Biochemist: The target is Dps, the non-specific DNA-binding protein: MEAEQIGLVDTEVRPIVDELNDYLANYHIHYQKLRGAHWNVKGKSFFTLHVKFEELYTNAVATIDELAERVLTLGKAPLSRYQDYIETATIKEINTIGVEDVQLVEAILEDFTALIEMERKLMESTAAHGDDGTNDMINRFMQFKEKNTWMLRAFCGKS

The starting design is a 64-residue minibinder: GRGEQNLTEEEYQQVLALLNEDDRAVYRQMYEAYESGDYSKMPKALTDDQFLRFVQAVQAVENQ

A model of the two together, with the target as the first chain:
């Protein structure tokens, strides 16, 4: 058992992996939404948002890879099919064509809210079972989104 | 539509006028990459402060 090889209890790791796979699926839906937003954004802030959405999806793909590799480190298999992501995720796809720039940013902010909620739950579960490696990883991912929530809310005129 | 929603030349100059020297250089880089069609010239990222200042500058021009 790979989990015991790194000092974790297998029966406690299984529900953490289920949570990680749910989160992974949602991250894939979010990732493609960011790419669509990057491709299709229009408006007076095009230049600024085009760059920002690319930053966000570049971070998302790195996050997805770290997340999948953590599932492997815990001795389990990450979900790996588009069908799996669509069937598992609660984050909804949108069509990014013809969507106003503020609405695209609002859709990304909704994703951030959902992902942060999943991250806070994962941090609670991992702390309860001594999975410090997963806890630390998730905390880093959460802090990135917390900061970017503040940044994107500034775009929407929130104060 | 799609090209019609971008900044006009006049609006671009108004945004530049609101930016400090270093920010103007980055903003010109973005504009020139777009105008030339060579998106490889776009910056890979903006600093947090640049993002906020560009957002504020564009909003100021839009509110005129």
């Amino acid at each position: 058992m790979e989990a015991e090889q790194i000092g974790l209890v297998d029966t406690e790791v299984r529900p953490i992996v289920d949570e990680l796979n749910d989160y992974l699926a949602n991250y894939h839906i979010h990732y493609q939404k960011l790419r669509g937003a990057h491709w299709n954004v229009k408006g007076k802030s095009f230049f600024t948002l085009h760059v920002k959405f690319e930053e966000l999806y570049t971070n998302a793909v790195a996050t997805i890879d770290e997340l999948a590799e953590r599932v492997l480190t815990l001795g389990k298999a990450p979900l790996s099919r588009y069908q799996d992501y669509i069937e598992t995720a609660t984050i909804k796809e949108i069509n990014t064509i013809g969507v106003e720039d503020v609405q695209l940013v609002e859709a990304i902010l909704e994703d951030f809210t959902a992902l942060i909620e999943m991250e806070r739950k994962l941090m609670e579960s991992t702390a309860a079972h001594g999975d410090d490696g997963t806890n630390d990883m998730i905390n880093r991912f959460m802090q990135f989104k917390e900061k970017n929530t503040w940044m994107l809310r500034a775009f929407c005129g929130k104060s | 539509g799609r090209g019609e929603q971008n900044l006009t030349e006049e609006e671009y100059q108004q945004v530049l006028a609101l930016l400090n020297e270093d920010d103007r250089a980055v903003y010109r880089q973005m504009y020139e990459a777009y105008e030339s069609g060579d998106y490889s010239k776009m910056p890979k990222a903006l600093t947090d402060d640049q993002f906020l200042r560009f957002v504020q500058a564009v909003q100021a021009v839009e509110n005129q």

How does it sit?

Structural biologist: Every pose and verdict here is computed, with binding judged from the interfaces of predicted structures and never measured. The binder's N-terminal loop and first helix lie beside target Lys44. Its second helix covers target Phe46 and Phe47, the following loop crosses target His50, Val51 and Glu55, and its third helix reaches target Trp150, Met151 and Phe155.

Biochemist: What does the first trial, Glu11→Pro + Tyr34→Arg in the binder, do?

Structural biologist: It ranks worse than the start. Arg34 still lies against target Phe46 and Phe47, but Pro11 gives up the salt bridge to target Lys44. Proline can also disturb a helix, so I suspect position 11, though the substitutions are not separated.

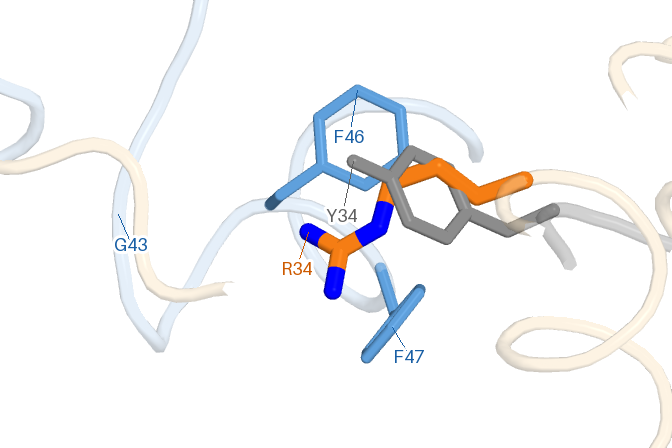
Tyr34→Arg near target Phe46 and Phe47, with the old side chain gray, the new one orange and target residues blue. Dashes in these pictures mark polar contacts in a single prediction; the text follows the consensus of the predictions, so the two can differ.

Biochemist: And Arg2→Trp + Asn6→His + Pro43→Trp?

Structural biologist: The calculation disfavors it. His6 gains contact with target Phe46 and position 2 stays unengaged, but Trp43 only grazes target Val51, where proline rested. Binder Gln5, Tyr39 and Ala45 lose contacts too, perhaps because tryptophan unsettles the loop after helix 2.

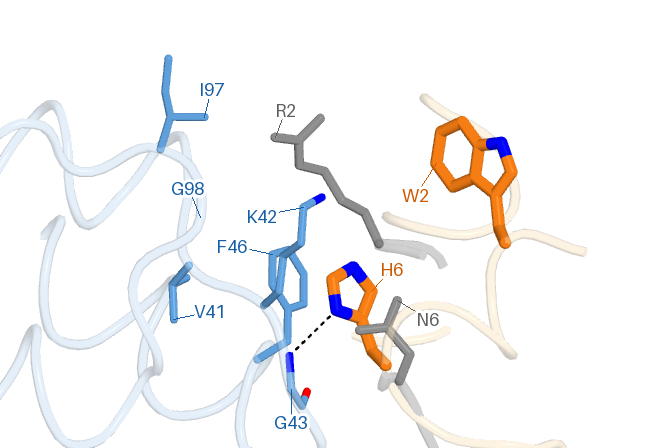
Asn6→His and Arg2→Trp with target Lys42, Gly43 and Phe46.

Biochemist: What about Asn6→His + Glu11→Ala + Leu52→Met?

Structural biologist: Predicted affinity is lower. His6 meets target Lys42 and Phe46, but Ala11 cannot pair with target Lys44. In helix 3, Met52 trades target Trp150 for Ala154. The lost salt bridge or the lost aromatic contact could outweigh the gains.

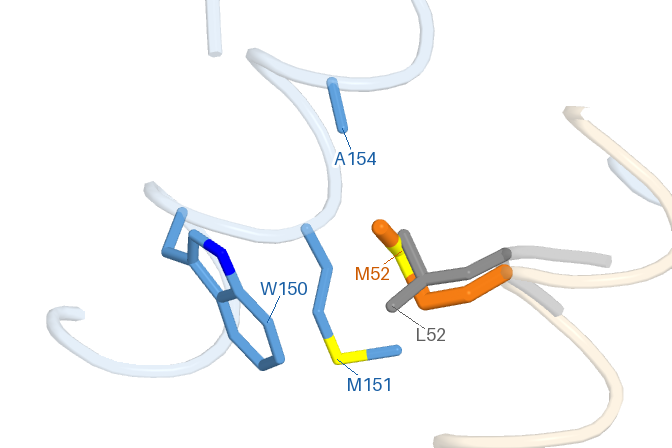
Leu52→Met beside target Trp150, Met151 and Ala154.

Biochemist: How does Leu7→Glu + Met30→Trp + Leu46→Glu fare?

Structural biologist: It ranks far worse, and the prediction cannot place the binder reliably, so the new contacts are unknown. The original residues touched target Lys44, Phe47, Thr48 and Val51. Putting charges and a bulky ring into these largely nonpolar contacts may be too disruptive.

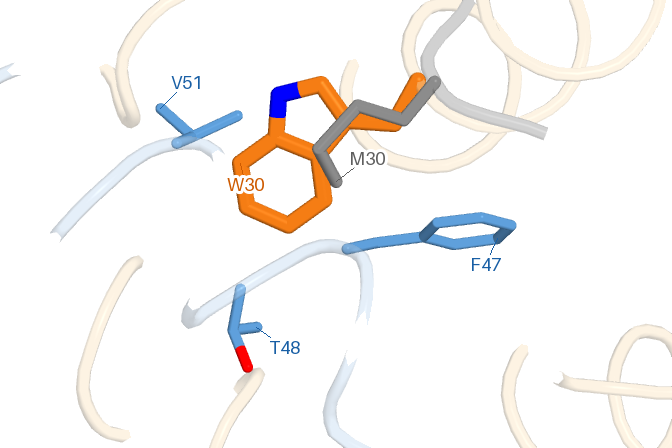
Met30→Trp with target Phe47, Thr48 and Val51.

Biochemist: Take Leu7→Ala + Glu11→Gln + Glu62→Lys.

Structural biologist: That is far inferior by the score. All these positions surround target Lys44. Ala7 no longer reaches it, Gln11 touches it without a salt bridge, and Lys62 brings a like charge alongside. Binder Gln5 also loses its backbone hydrogen bond there. I infer that this lysine prefers acidic neighbours.

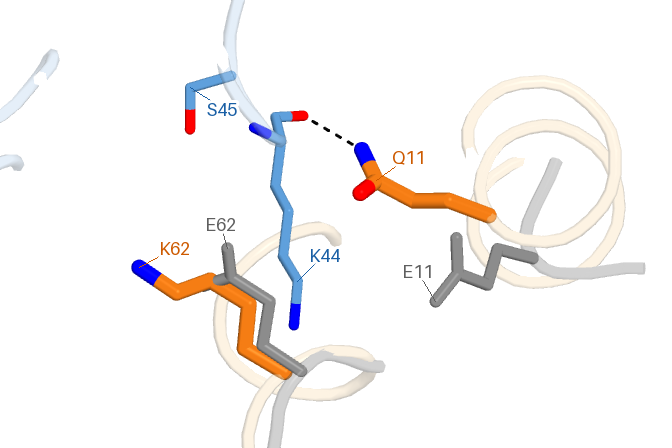
Glu11→Gln and Glu62→Lys around target Lys44 and Ser45.

Biochemist: And Arg2→Asp + Lys44→Asn + Val58→Thr, meaning the binder's own Lys44?

Structural biologist: Yes, and predicted affinity is much lower. Position 2 remains free, binder position 44 still only skims the target, and Thr58 keeps valine's contact with target Lys44. Binder Gln5 loses its backbone bond, but the contacts hardly explain so large a drop.

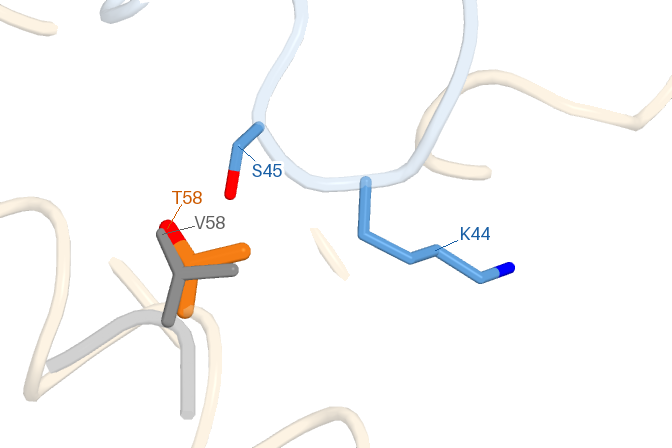
Val58→Thr next to target Lys44 and Ser45.

Biochemist: What happens with Gln5→Asp + Tyr34→Ile + Leu46→Gln?

Structural biologist: It is strongly disfavored by the calculation. Asp5 and Ile34 preserve their predecessors' contacts. Gln46 hydrogen-bonds to the backbone of target Thr48, but leucine's backbone bond to target Glu55 goes, as do the contacts of binder Pro43 and Ala45. New contacts elsewhere, including a salt bridge from binder Asp48 to target Lys52, apparently cannot offset the shifted loop.

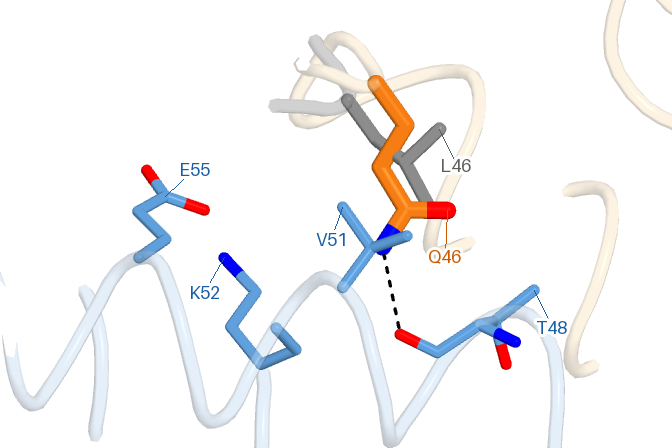
Leu46→Gln among target Thr48, Val51, Lys52 and Glu55.

Biochemist: How about Glu4→Leu + Asn6→Asp + Tyr34→Lys?

Structural biologist: This ranks better and replaces the start as the best design so far. Glu4 had no lasting contact, whereas Leu4 rests against target Gly98 and Glu100, plausibly helped by removing a like charge. Asp6 forms a backbone hydrogen bond to target Lys44, Lys34 keeps the aromatic contacts, and binder Leu7 now reaches target Phe47. A better-seated N-terminal loop is the likely benefit, though no substitution is isolated.

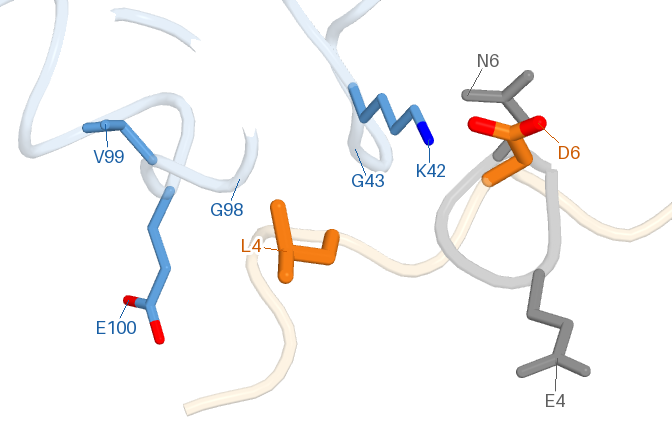
Glu4→Leu and Asn6→Asp near target Lys42, Gly43, Gly98 and Glu100, with the old binder laid onto the new pose.

Biochemist: On that design, what does Phe51→Leu + Leu52→Glu do?

Structural biologist: Predicted affinity is far lower. In helix 3, Leu51 picks up target Phe155 but loses Thr48 and Met151, while Glu52 abandons target Trp150 and Met151. A smaller side chain and a carboxylate probably cover this hydrophobic patch poorly.

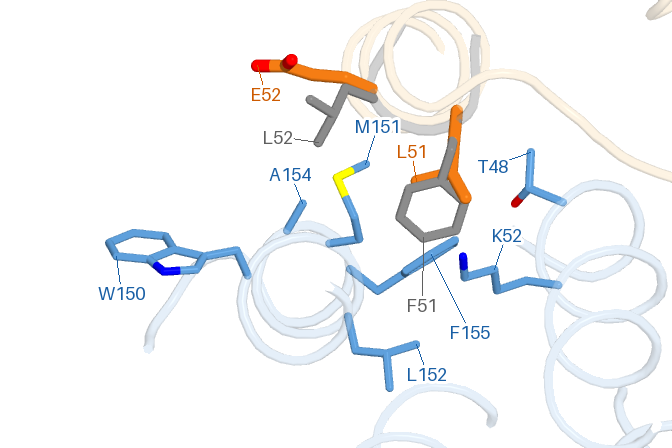
Phe51→Leu and Leu52→Glu facing target Thr48, Trp150, Met151 and Phe155.

Biochemist: And Gly3→Pro + Met42→Phe + Val58→Glu?

Structural biologist: The ranking is about unchanged, so none is carried forward. Phe42 extends methionine's contact with target His50 to Phe46 and Phe47. Glu58 leaves target Lys44 to hydrogen-bond with target Ser45 and Thr48. Pro3 makes little contact, and binder Gln5 loses its backbone bond. Gains and losses may cancel.

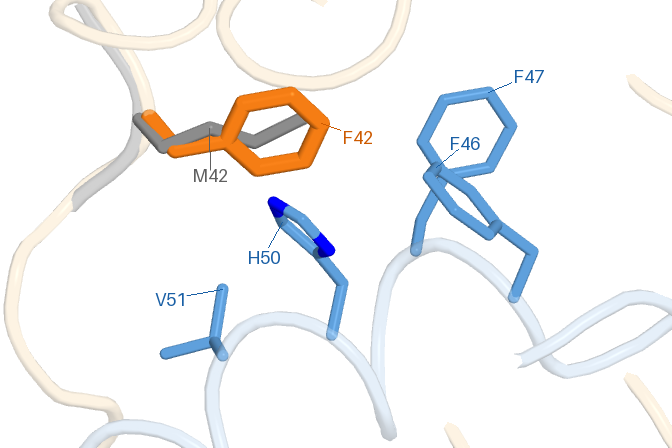
Met42→Phe beside target Phe46, Phe47 and His50.

Biochemist: What comes of Glu11→Phe + Tyr27→Met + Tyr31→Ile?

Structural biologist: It ranks much worse. Met27 and Ile31 still touch target Phe47, but without aromatic rings, and Phe11 meets target Lys44 without a charge. Binder Tyr12 and Met42 gain contact with that phenylalanine while Leu7 loses it, and Gln5 loses its bond. Simply touching the same residues seems insufficient.

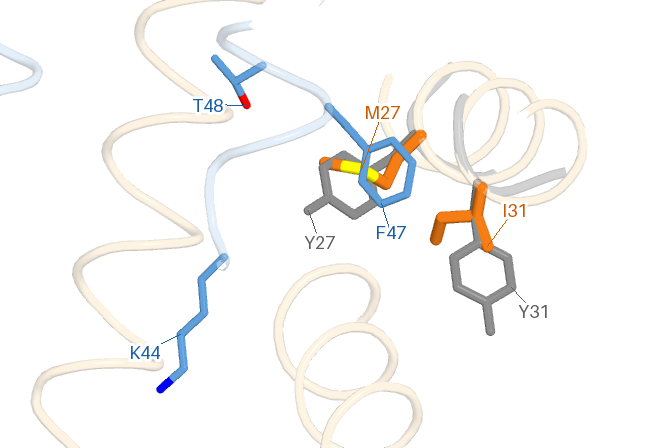
Tyr27→Met and Tyr31→Ile around target Phe47.

Biochemist: Consider Gly3→Ser + Gln5→Glu + Gln59→Arg.

Structural biologist: The calculation favors it, making it the best design so far. Arg59 retains glutamine's hydrogen bond to the backbone of target Phe155, lies against that residue and also bonds to target Ser45; its length suits spanning the two. Ser3 makes little contact and Glu5 keeps the backbone bond to target Lys44. Binder Arg2 now engages target Glu100, Asp101 and Val102, and Leu4 bonds to the backbone of target Gly43, so either end could contribute.

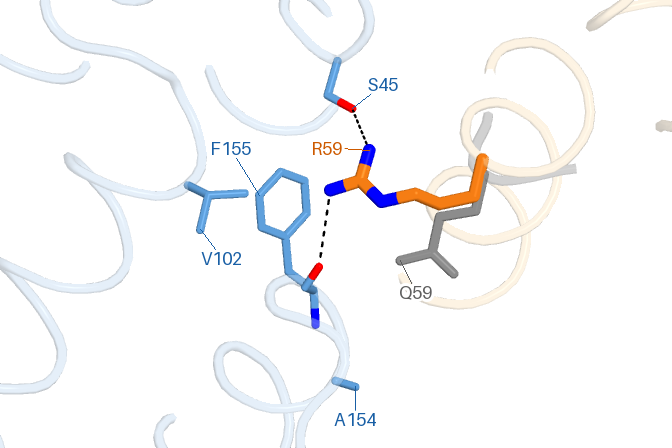
Gln59→Arg with target Ser45, Ala154 and Phe155.

Biochemist: From there, Arg2→Tyr + Leu52→Tyr?

Structural biologist: That is markedly inferior by the score. Tyr2 still touches target Glu100 but loses the backbone bond to it and the salt bridge to target Asp101. Tyr52 meets target Ala154 in place of Trp150 and Met151. The acidic loop seems to suit arginine, and the hydrophobic patch leucine.

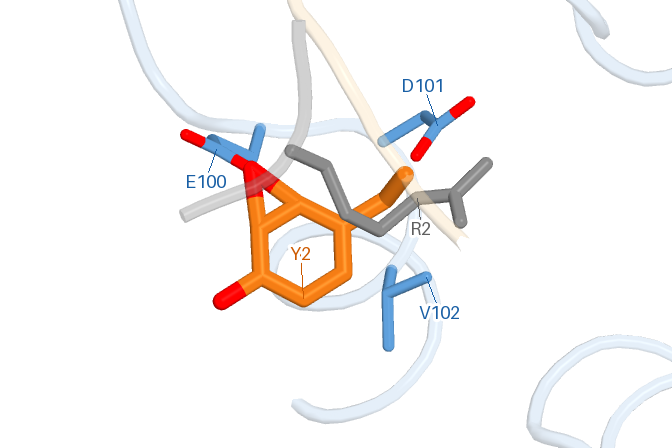
Arg2→Tyr near target Glu100, Asp101 and Val102.

Biochemist: What about Leu7→Pro + Met42→Phe?

Structural biologist: Predicted affinity is higher, and this becomes the best design so far. Phe42 adds target Phe46 to methionine's contacts with Phe47 and His50, forming an aromatic cluster. Pro7 keeps leucine's contacts with target Lys44 and Phe47 and may stiffen the loop. Binder Asp6 gains a bond to target Gly43 and contact with Phe46, though binder Leu4 loses its hold on target Lys42 and Gly43. Phe42 also appeared in the level trial, so its benefit may depend on the accompanying substitutions.

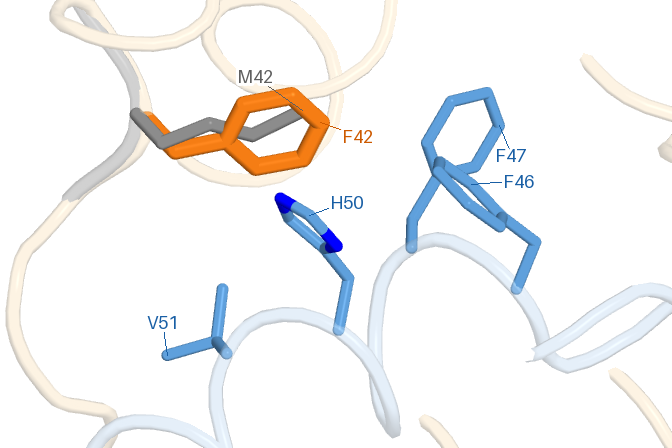
Met42→Phe with target Phe46, Phe47, His50 and Val51.

Biochemist: And Glu11→Leu + Tyr27→Glu on that design?

Structural biologist: The calculation strongly disfavors it. Leu11 touches target Lys44 without the salt bridge, and Glu27 hardly reaches target Phe47. The N-terminal loop rearranges, with binder Asp6 pairing with target Lys42 and Arg2 releasing target Glu100. Every replacement of Glu11 has fared worse, which suggests its charge matters, although none was made alone.

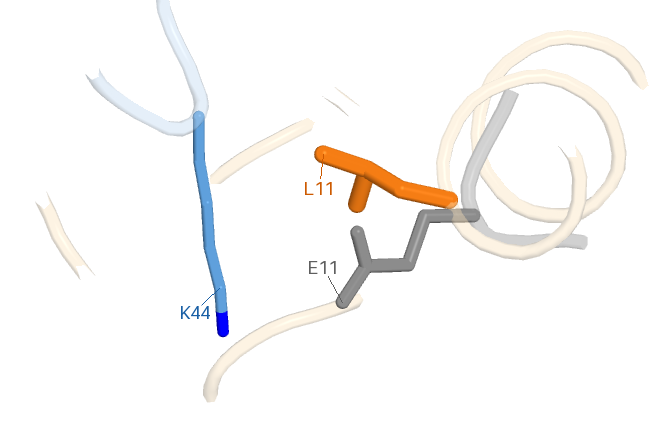
Glu11→Leu beside target Lys44.

Biochemist: How does Asp6→Tyr + Pro7→Trp come out?

Structural biologist: It ranks far worse. Tyr6 loses the hydrogen bonds to target Gly43 and Lys44 and the contact with Phe46, while Trp7 reaches only the residues proline did. Binder Arg2 and Glu5 lose bonds as well. Large rings probably keep this loop from lying close.

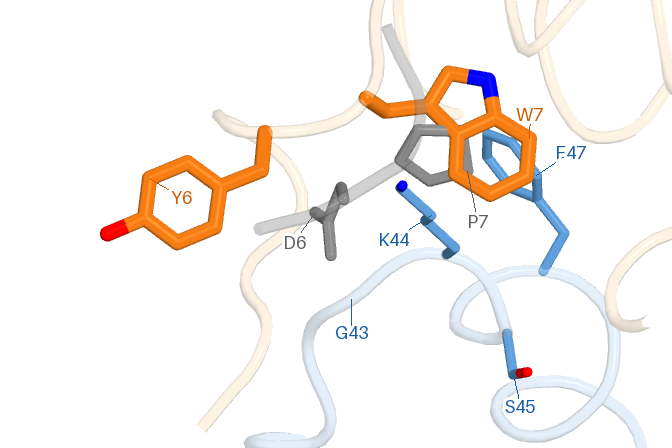
Asp6→Tyr and Pro7→Trp near target Gly43, Lys44 and Phe47, with the old binder laid onto the new pose.

Biochemist: And Ser3→Tyr + Asp48→Ser + Arg59→Lys?

Structural biologist: Predicted affinity is much lower. Tyr3 remains peripheral, and Ser48 reduces the salt bridge with target Lys147 to a hydrogen bond. Lys59 bonds to the backbone of target Ala154 and Phe155 but loses Ser45, and binder Leu52 slips off target Met151. Helix 3 may be loosened at both ends.

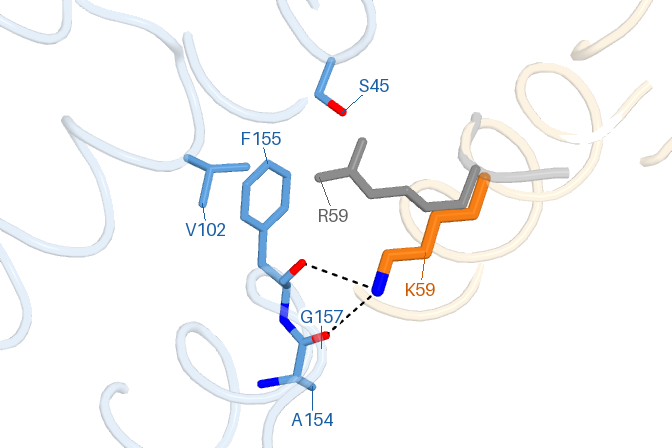
Arg59→Lys with target Ser45, Ala154 and Phe155.

Biochemist: Which design is best overall?

Structural biologist: The one carrying Gly3→Ser + Glu4→Leu + Gln5→Glu + Asn6→Asp + Leu7→Pro + Tyr34→Lys + Met42→Phe + Gln59→Arg. It ranks far better than the start, and its interface is predicted with confidence.

Its sequence is: GRSLEDPTEEEYQQVLALLNEDDRAVYRQMYEAKESGDYSKFPKALTDDQFLRFVQAVRAVENQ

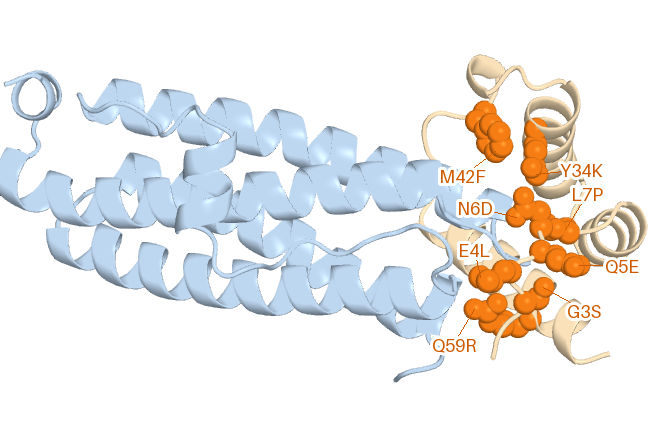
The whole final complex, with the target pale blue, the binder pale orange and side chains that differ from the start as orange spheres.

Biochemist: So what does this target want from a binder?

Structural biologist: Substitutions always came in groups, so the roles are inferred. Around target Lys44, the predictions favor acidic binder residues, especially Glu11, and a close-lying loop with Asp6 and Pro7. Binder Arg2 and Leu4 extend that loop to target Gly98 through Val102. Target Phe46, Phe47 and His50 suit aromatic and nonpolar cover from binder Tyr27, Met30, Tyr31 and Phe42, with Pro43 and Leu46 over target Val51. In helix 3, the predictions favor Phe51 and Leu52 on the patch around target Met151, flanked by binder Asp48 pairing with target Lys147 and binder Arg59 reaching target Ser45 and Phe155.

They argue against removing the salt bridges, placing positive charge at binder position 62, putting polar side chains at 27, 46 or 52, and crowding loop positions 6, 7 or 43 with large rings.